# Designing a minibinder against a CMP/dCMP-type deaminase domain-containing protein

The target is a CMP/dCMP-type deaminase domain-containing protein.

Target sequence: MGEPKPERIPLEEVYMRMAEELAKRSTCARLQVGSVVTTRDLTQVLGIGYNGNARGLPNSCDGPDPGRCGCLHSETNALIKAGAQEPNKTMFITASPCVMCAKMIINCNVGRVYYRAAYRDVSGLRTLAAGGVETILYDRWGSLWR

Starting binder sequence: SKEKYRKEFKKFFKEMRKEHNEFIKEILEKPDTPENLKELEKKLDKMLDKQDKEFEKLMKGFLKENPDENLEDFLFSVKREQ

Structure prediction before any mutation:
Amino acid sequence: MGEPKPERIPLEEVYMRMAEELAKRSTCARLQVGSVVTTRDLTQVLGIGYNGNARGLPNSCDGPDPGRCGCLHSETNALIKAGAQEPNKTMFITASPCVMCAKMIINCNVGRVYYRAAYRDVSGLRTLAAGGVETILYDRWGSLWR
Amino acid sequence: SKEKYRKEFKKFFKEMRKEHNEFIKEILEKPDTPENLKELEKKLDKMLDKQDKEFEKLMKGFLKENPDENLEDFLFSVKREQ
């Protein structure tokens, strides 16, 4: 056999790993999520985010109840940076989005969402599909053996 | 042999994508009720558990028969051919 050469890692994997690293910055006790938004052709990063409180506020949840944590979701933080103008964007999220974030994704002209971990609430996936956003459950096994 | 597992992983990834696409179609077709959403959540959990178990079986078999190979590089090569 010839000398081994490393396989070129797909850009989708690079961006999903970036989202995973961003998620590690989250201090949310319930779920750490990261997001990366790119152009459709994957050549430019348009925004990044992880879930957390607003800038300058404490790095902790504002309340104890689920859904009342007060932290901004990673999707929201990434989409704020990416804006709505670039058409047909691609987005990488370490978990499937909730309904509210799915609506923001639609309104920010995202055409394709890669997600790695299933968030058990399927309402966000339904919302994305109803809005014409393609969803791809990305190869989640890469992180299991690394 | 690596060629046996290349076929097996190609088949696995193809079926996984098909199952996900069919699940997304089902989500759109069912009425948006709390009962249907809970049922669909259970379906997704079962689908993912099945896929995780099947992947683990393939991964363990591959590594046992090909102990010097890098699974990640092998899987990237499998996906590139699709």

All structures and binding effects described here are computed predictions, and none has been measured.

1. The starting binder is the first template, the design against which a variant is compared. This variant changes I to V at position 27 and L to F at position 40. I27 rests on target R126 and hydrogen-bonds to it through the backbone, while L40 grazes target V122. The pair is predicted to render the binder far less potent at binding the target. No reliable bound structure emerges to explain the loss, and the template stays.

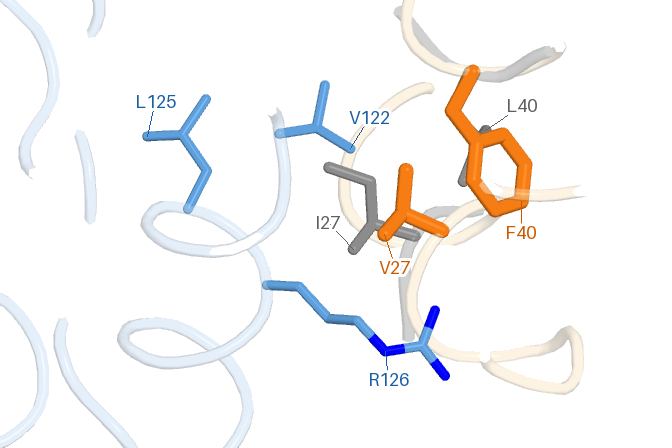
I to V at position 27 and L to F at position 40 near target V122, L125 and R126, with old side chains gray, new ones orange and target residues blue. Dashes in these pictures mark polar contacts in a single prediction; only those that persist from model to model count as bonds in the text.

2. The substitutions are L to P at position 48 and F to L at position 76. L48, in the second helix, contacts target R140 and makes a backbone hydrogen bond to it; F76, in the third, covers target I9, P10 and E13. These changes are expected to lower affinity sharply and are dropped. The binder cannot be placed with confidence. Proline may disrupt the helix, though its effect is not isolated.

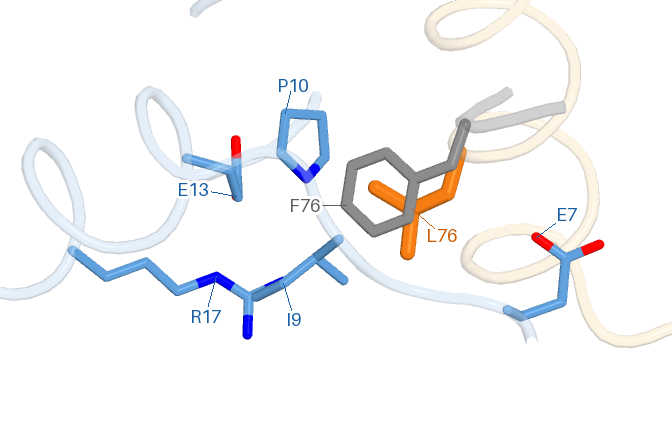
F to L at position 76, with target E7, I9, P10, E13 and R17.

3. In the second helix, E goes to Y at position 41, which contacts target V122, and Q goes to M at position 51, which contacts target W141. If both are engineered in, the target is predicted to find the binder a much looser partner. There is no trustworthy complex to show why, and neither is kept.

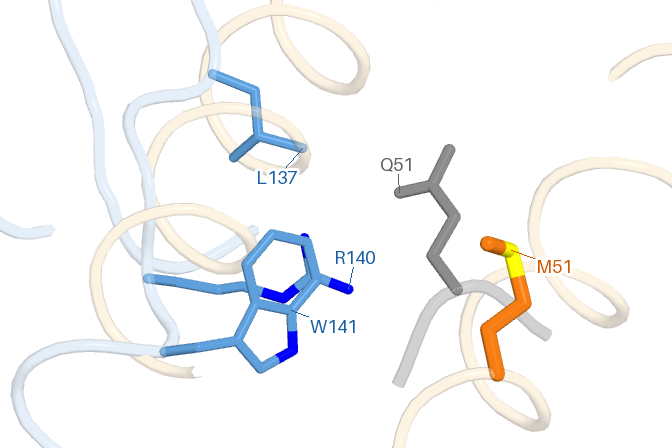
Q to M at position 51, overlaid on the template's pose, with target L137, R140 and W141.

4. Next come F to R at position 12 and E to F at position 72. F12, in the first helix, lies against target W141; E72 forms a salt bridge with target R17 and touches target W145. The model suggests that affinity ends up lower than before, so the template stands. The binder docks differently, with R12 making no lasting contact and F72 meeting target L72 and I80. Losing an aromatic contact and a charge pair may weaken the original arrangement.

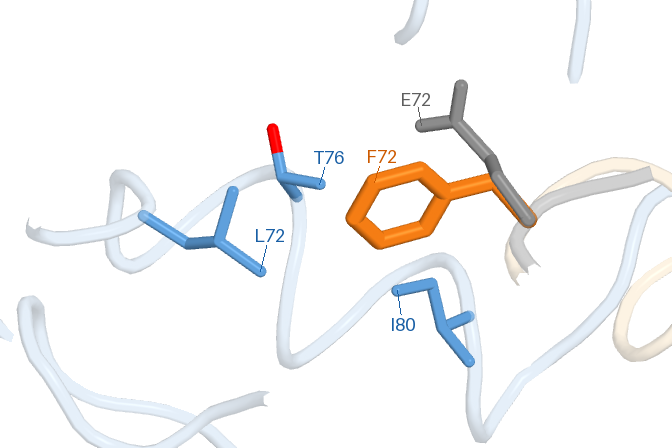
E to F at position 72, with the binders superimposed beside target L72, T76 and I80.

5. This variant changes L to E at position 28, which sits on target A129 and A130, and L to Y at position 71, which sits on target W145. Due to these substitutions, the modelled interaction is severely undermined, and both are discarded. No dependable pose results. A charge may suit the alanine patch poorly, or tyrosine may crowd the tryptophan.

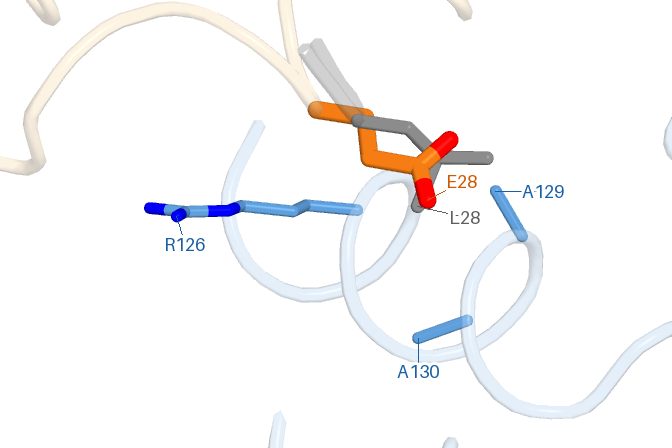
L to E at position 28, with target R126, A129 and A130.

6. Here F becomes Y at position 12, against target W141, and E becomes A at position 72, against target R17 and W145. The computed call is that binding is far down, leaving the template in place. The binding mode is uncertain. Alanine cannot make the salt bridge, a plausible cause, but as in variant 4, position 12 changes too.

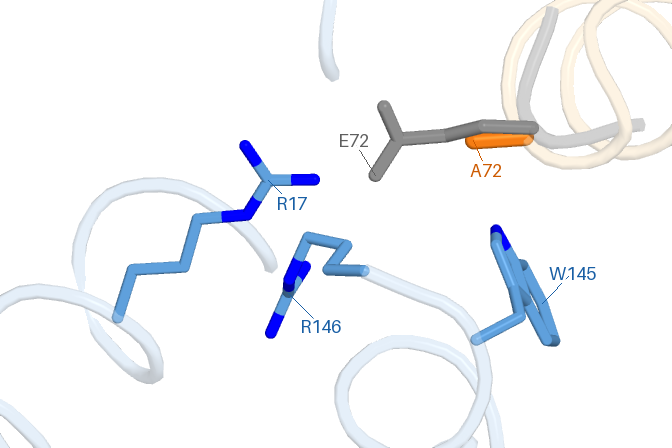
E to A at position 72, overlaid on the template's pose, with target R17, W145 and R146.

7. The second helix receives L to F at position 37 and F to V at position 55. L37 only brushes target V122 and S123, whereas F55 contacts target W141 and W145. The pair is expected to leave affinity roughly intact and is not adopted. F37 lies against target V122, S123 and R126, while V55 keeps only W141. Binder L48 and M59 gain contacts, but D52 and K79 lose some, so gains and losses may cancel.

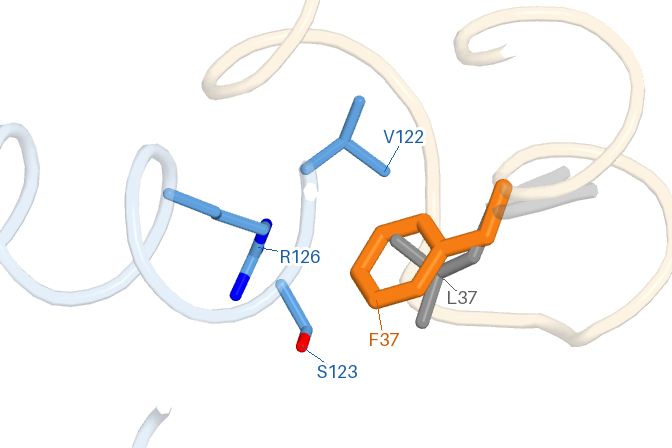
L to F at position 37, with target V122, S123 and R126.

8. The substitutions are E to V at position 41, beside target V122, and L to M at position 71, beside target W145. Together they are predicted to render the binder much less potent, and the template is retained. No credible pose is available to explain why such modest changes cost so much.

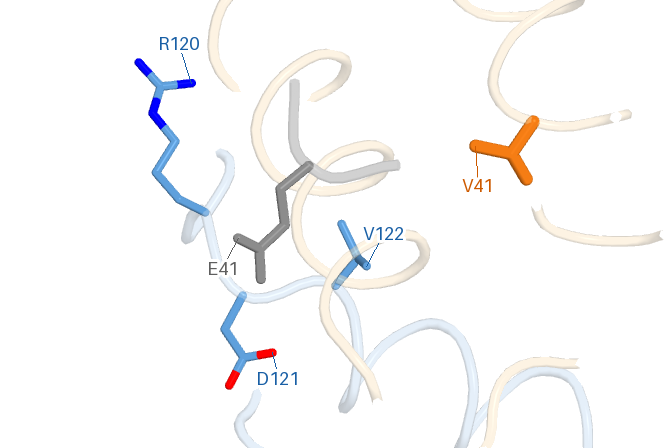
E to V at position 41, overlaid on the template's pose, with target R120, D121 and V122.

9. This variant changes L to F at position 44, in the second helix, and D to H at position 73, in the third. L44 scarcely reaches target A118 and V122, and D73 skims target E7. The pair is expected to raise affinity, and the variant becomes the template. F44 settles against target Y115, A118 and V122, and H73 against E7. The larger ring probably fills spare space, while histidine removes a negative charge near a glutamate; either could account for the gain.

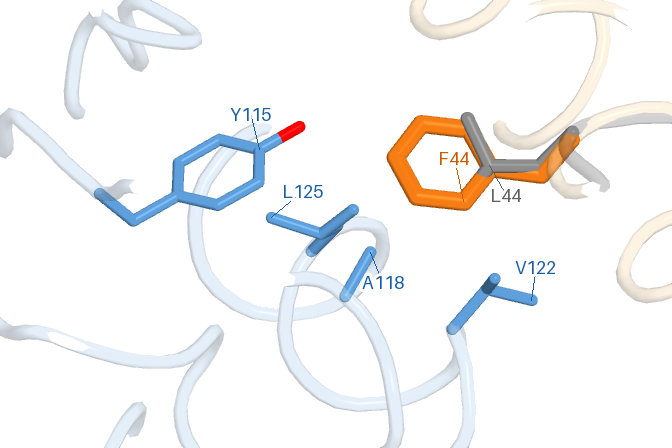
L to F at position 44, with target Y115, A118, V122 and L125.

10. Now F goes to Y at position 55, which contacts target W141 and W145, and L goes to F at position 75, which also contacts W145. With these built in, the target is predicted to find the binder a looser partner, so neither is kept. The pose shifts, putting Y55 on target K81 and F75 on target I80. The space around the tryptophans may not accommodate the added bulk.

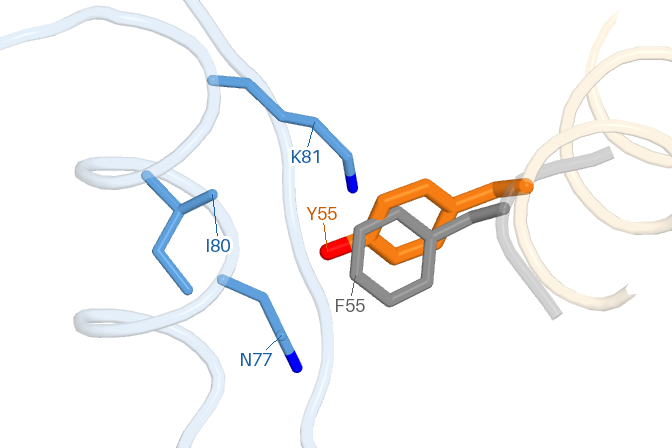
F to Y at position 55, with the binders superimposed beside target N77, I80 and K81.

11. The second helix takes L to D at position 37 and M to H at position 59. L37 lightly touches target V122 and S123, as M59 does target W145. The model suggests that this leaves affinity higher than before, and both substitutions join the template. D37 contacts target V122 and forms a salt bridge with R126, while H59 has no persistent partner. Binder F13 gains contact with target W141, and F44 loses target V122. The new charge pair is the likeliest reason, though it is not tested alone.

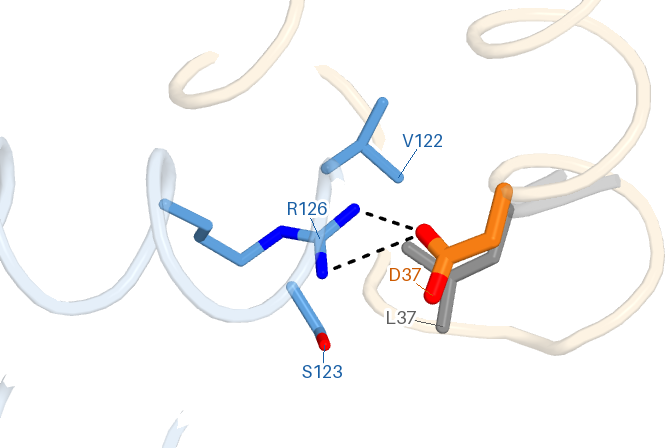
L to D at position 37, with target V122, S123 and R126.

12. Next are D to K at position 68 and K to L at position 79. D68 lies in a loop without stable target contact, while K79, in the third helix, forms salt bridges with target E13 and D139. Due to this pair, the predicted interaction is greatly undermined, and the template holds. Neither new residue engages the target steadily. Leucine cannot pair with the two acids, which probably explains much of the loss.

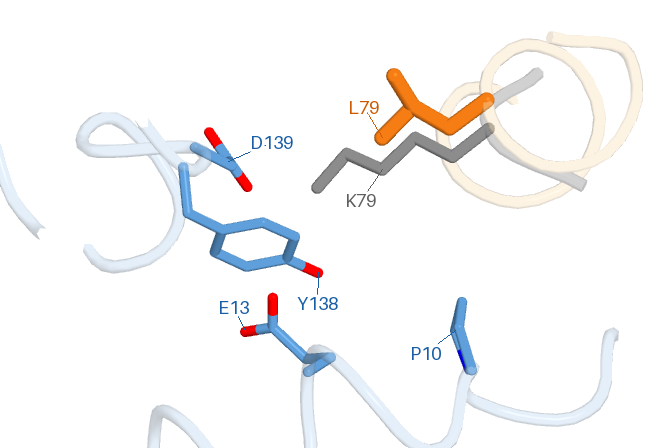
K to L at position 79, with target P10, E13, Y138 and D139.

13. This variant changes L to D at position 71 and E to K at position 72. Both old residues touch target W145, and E72 pairs with target R17. The prediction is that binding is down, so the variant is set aside. Both new residues still touch W145; D71 hydrogen-bonds to the backbone of target R146, which K72 also contacts. However, K72 puts a positive charge near R17, and binder H20 loses its hydrogen bond to target T135. Trading attraction for repulsion may outweigh the additions.

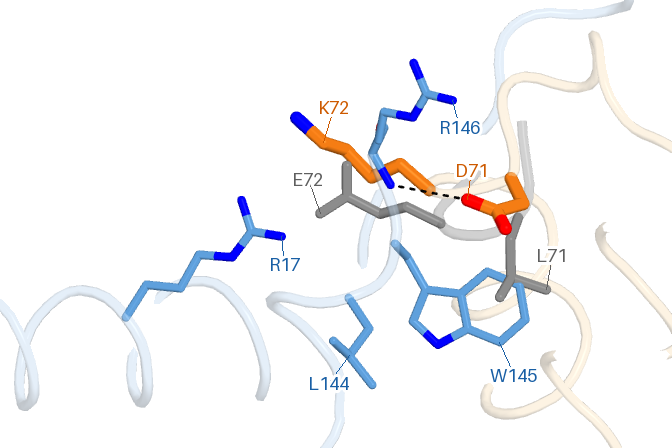
L to D at position 71 and E to K at position 72, with target R17, L144, W145 and R146.

14. Here F becomes M at position 44 and F becomes L at position 76. In the current template, F44 rests on target Y115 and R120, and F76 on target E7, I9 and P10. The substitutions are predicted to render the binder less potent and are not carried forward. M44 meets target Y115, A118 and L125, L76 meets target I9 and E13, and binder D45 loses its salt bridge to target R120. Flat rings may fit these surfaces better, though the two effects cannot be separated.

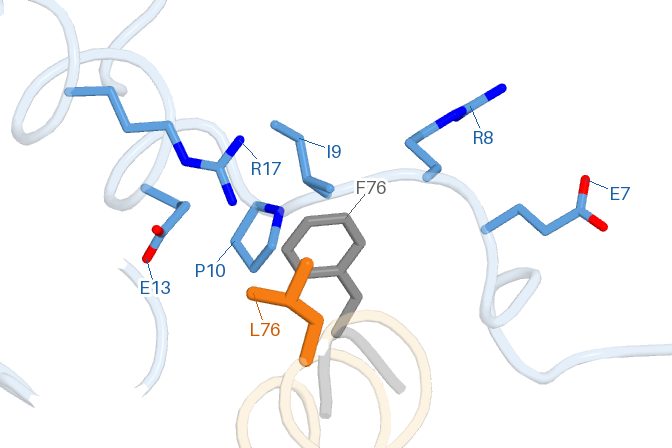
F to L at position 76, with target E7, R8, I9, P10, E13 and R17.

15. The substitutions are D to K at position 68, the loop site with no regular target partner, and L to M at position 75, against target W145. They are expected to raise affinity, making this variant the template. K68 remains unengaged and M75 keeps W145. Binder H59 now touches target L144 and hydrogen-bonds to its backbone, while E72 gains a backbone-to-backbone hydrogen bond with target W145. Flexible methionine may let this region settle. Because K68 is tolerated here, the loss in variant 12 points more firmly to position 79.

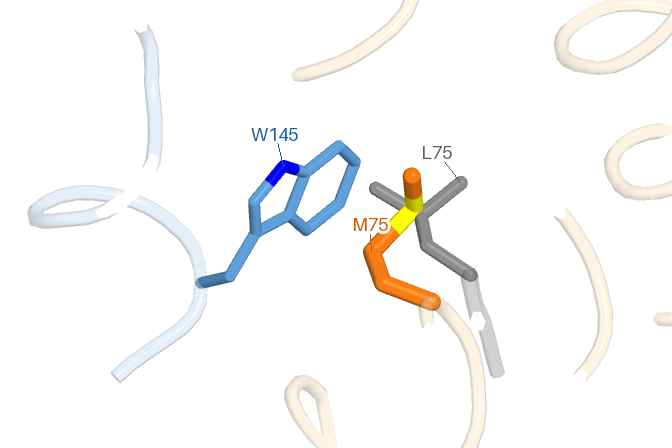
L to M at position 75, with target W145.

16. The first helix receives R to H at position 6 and F to Y at position 13. R6 has no consistent target contact, and F13 lies on target D139 and W141. If these are engineered in, the target is predicted to find an essentially unchanged partner, so the template stays. H6 makes no lasting contact, while Y13 keeps both and adds a hydrogen bond to D139. Binder H59 and F62 reach target W145, but F44 loses target Y115, possibly offsetting the gains.

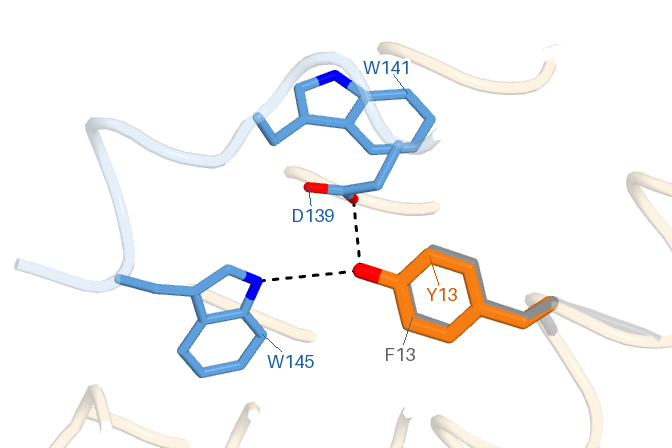
F to Y at position 13, with target D139, W141 and W145.

The best design overall is variant 15, predicted to bind far better than the start. It carries L to D at position 37, L to F at 44, M to H at 59, D to K at 68, D to H at 73 and L to M at 75.

Final binder sequence: SKEKYRKEFKKFFKEMRKEHNEFIKEILEKPDTPENDKELEKKFDKMLDKQDKEFEKLHKGFLKENPKENLEHFMFSVKREQ

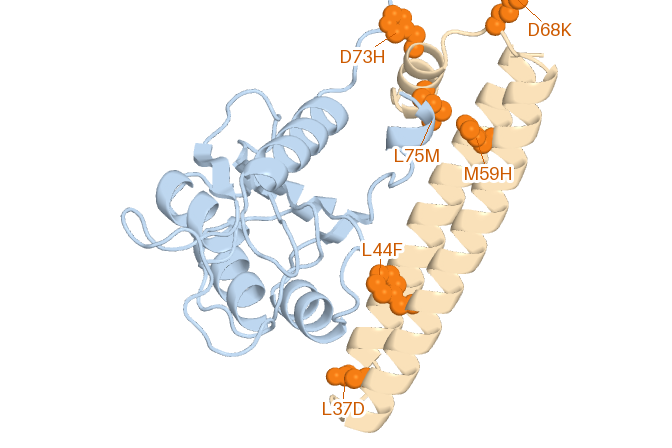
The whole final complex, with the target pale blue, the binder pale orange and side chains that differ from the start as orange spheres.

The predictions favor a binder that surrounds target W141 and W145 with nonpolar side chains, here F9, F12, F13, M16, F55, L71 and M75. They also favor rings at binder positions 44 and 76, against target Y115 and the stretch from E7 to P10, respectively. Binder H20, never varied, hydrogen-bonds to target Y115 and T135, while I27 and L28 cover the target helix from V122 to A130.

Around these contacts, the predictions favor complementary charges: binder acids at 32 and 37 for target R126, at 45 for R120, at 52 for R140 and at 72 for R17, plus lysine at 79 for target E13 and D139. Since substitutions come in pairs, warnings about single positions are inferences. The predictions lean against removing the charge pairs at 72 and 79, putting proline in the second helix, placing acids at 28 or 71, and adding bulk around target W145.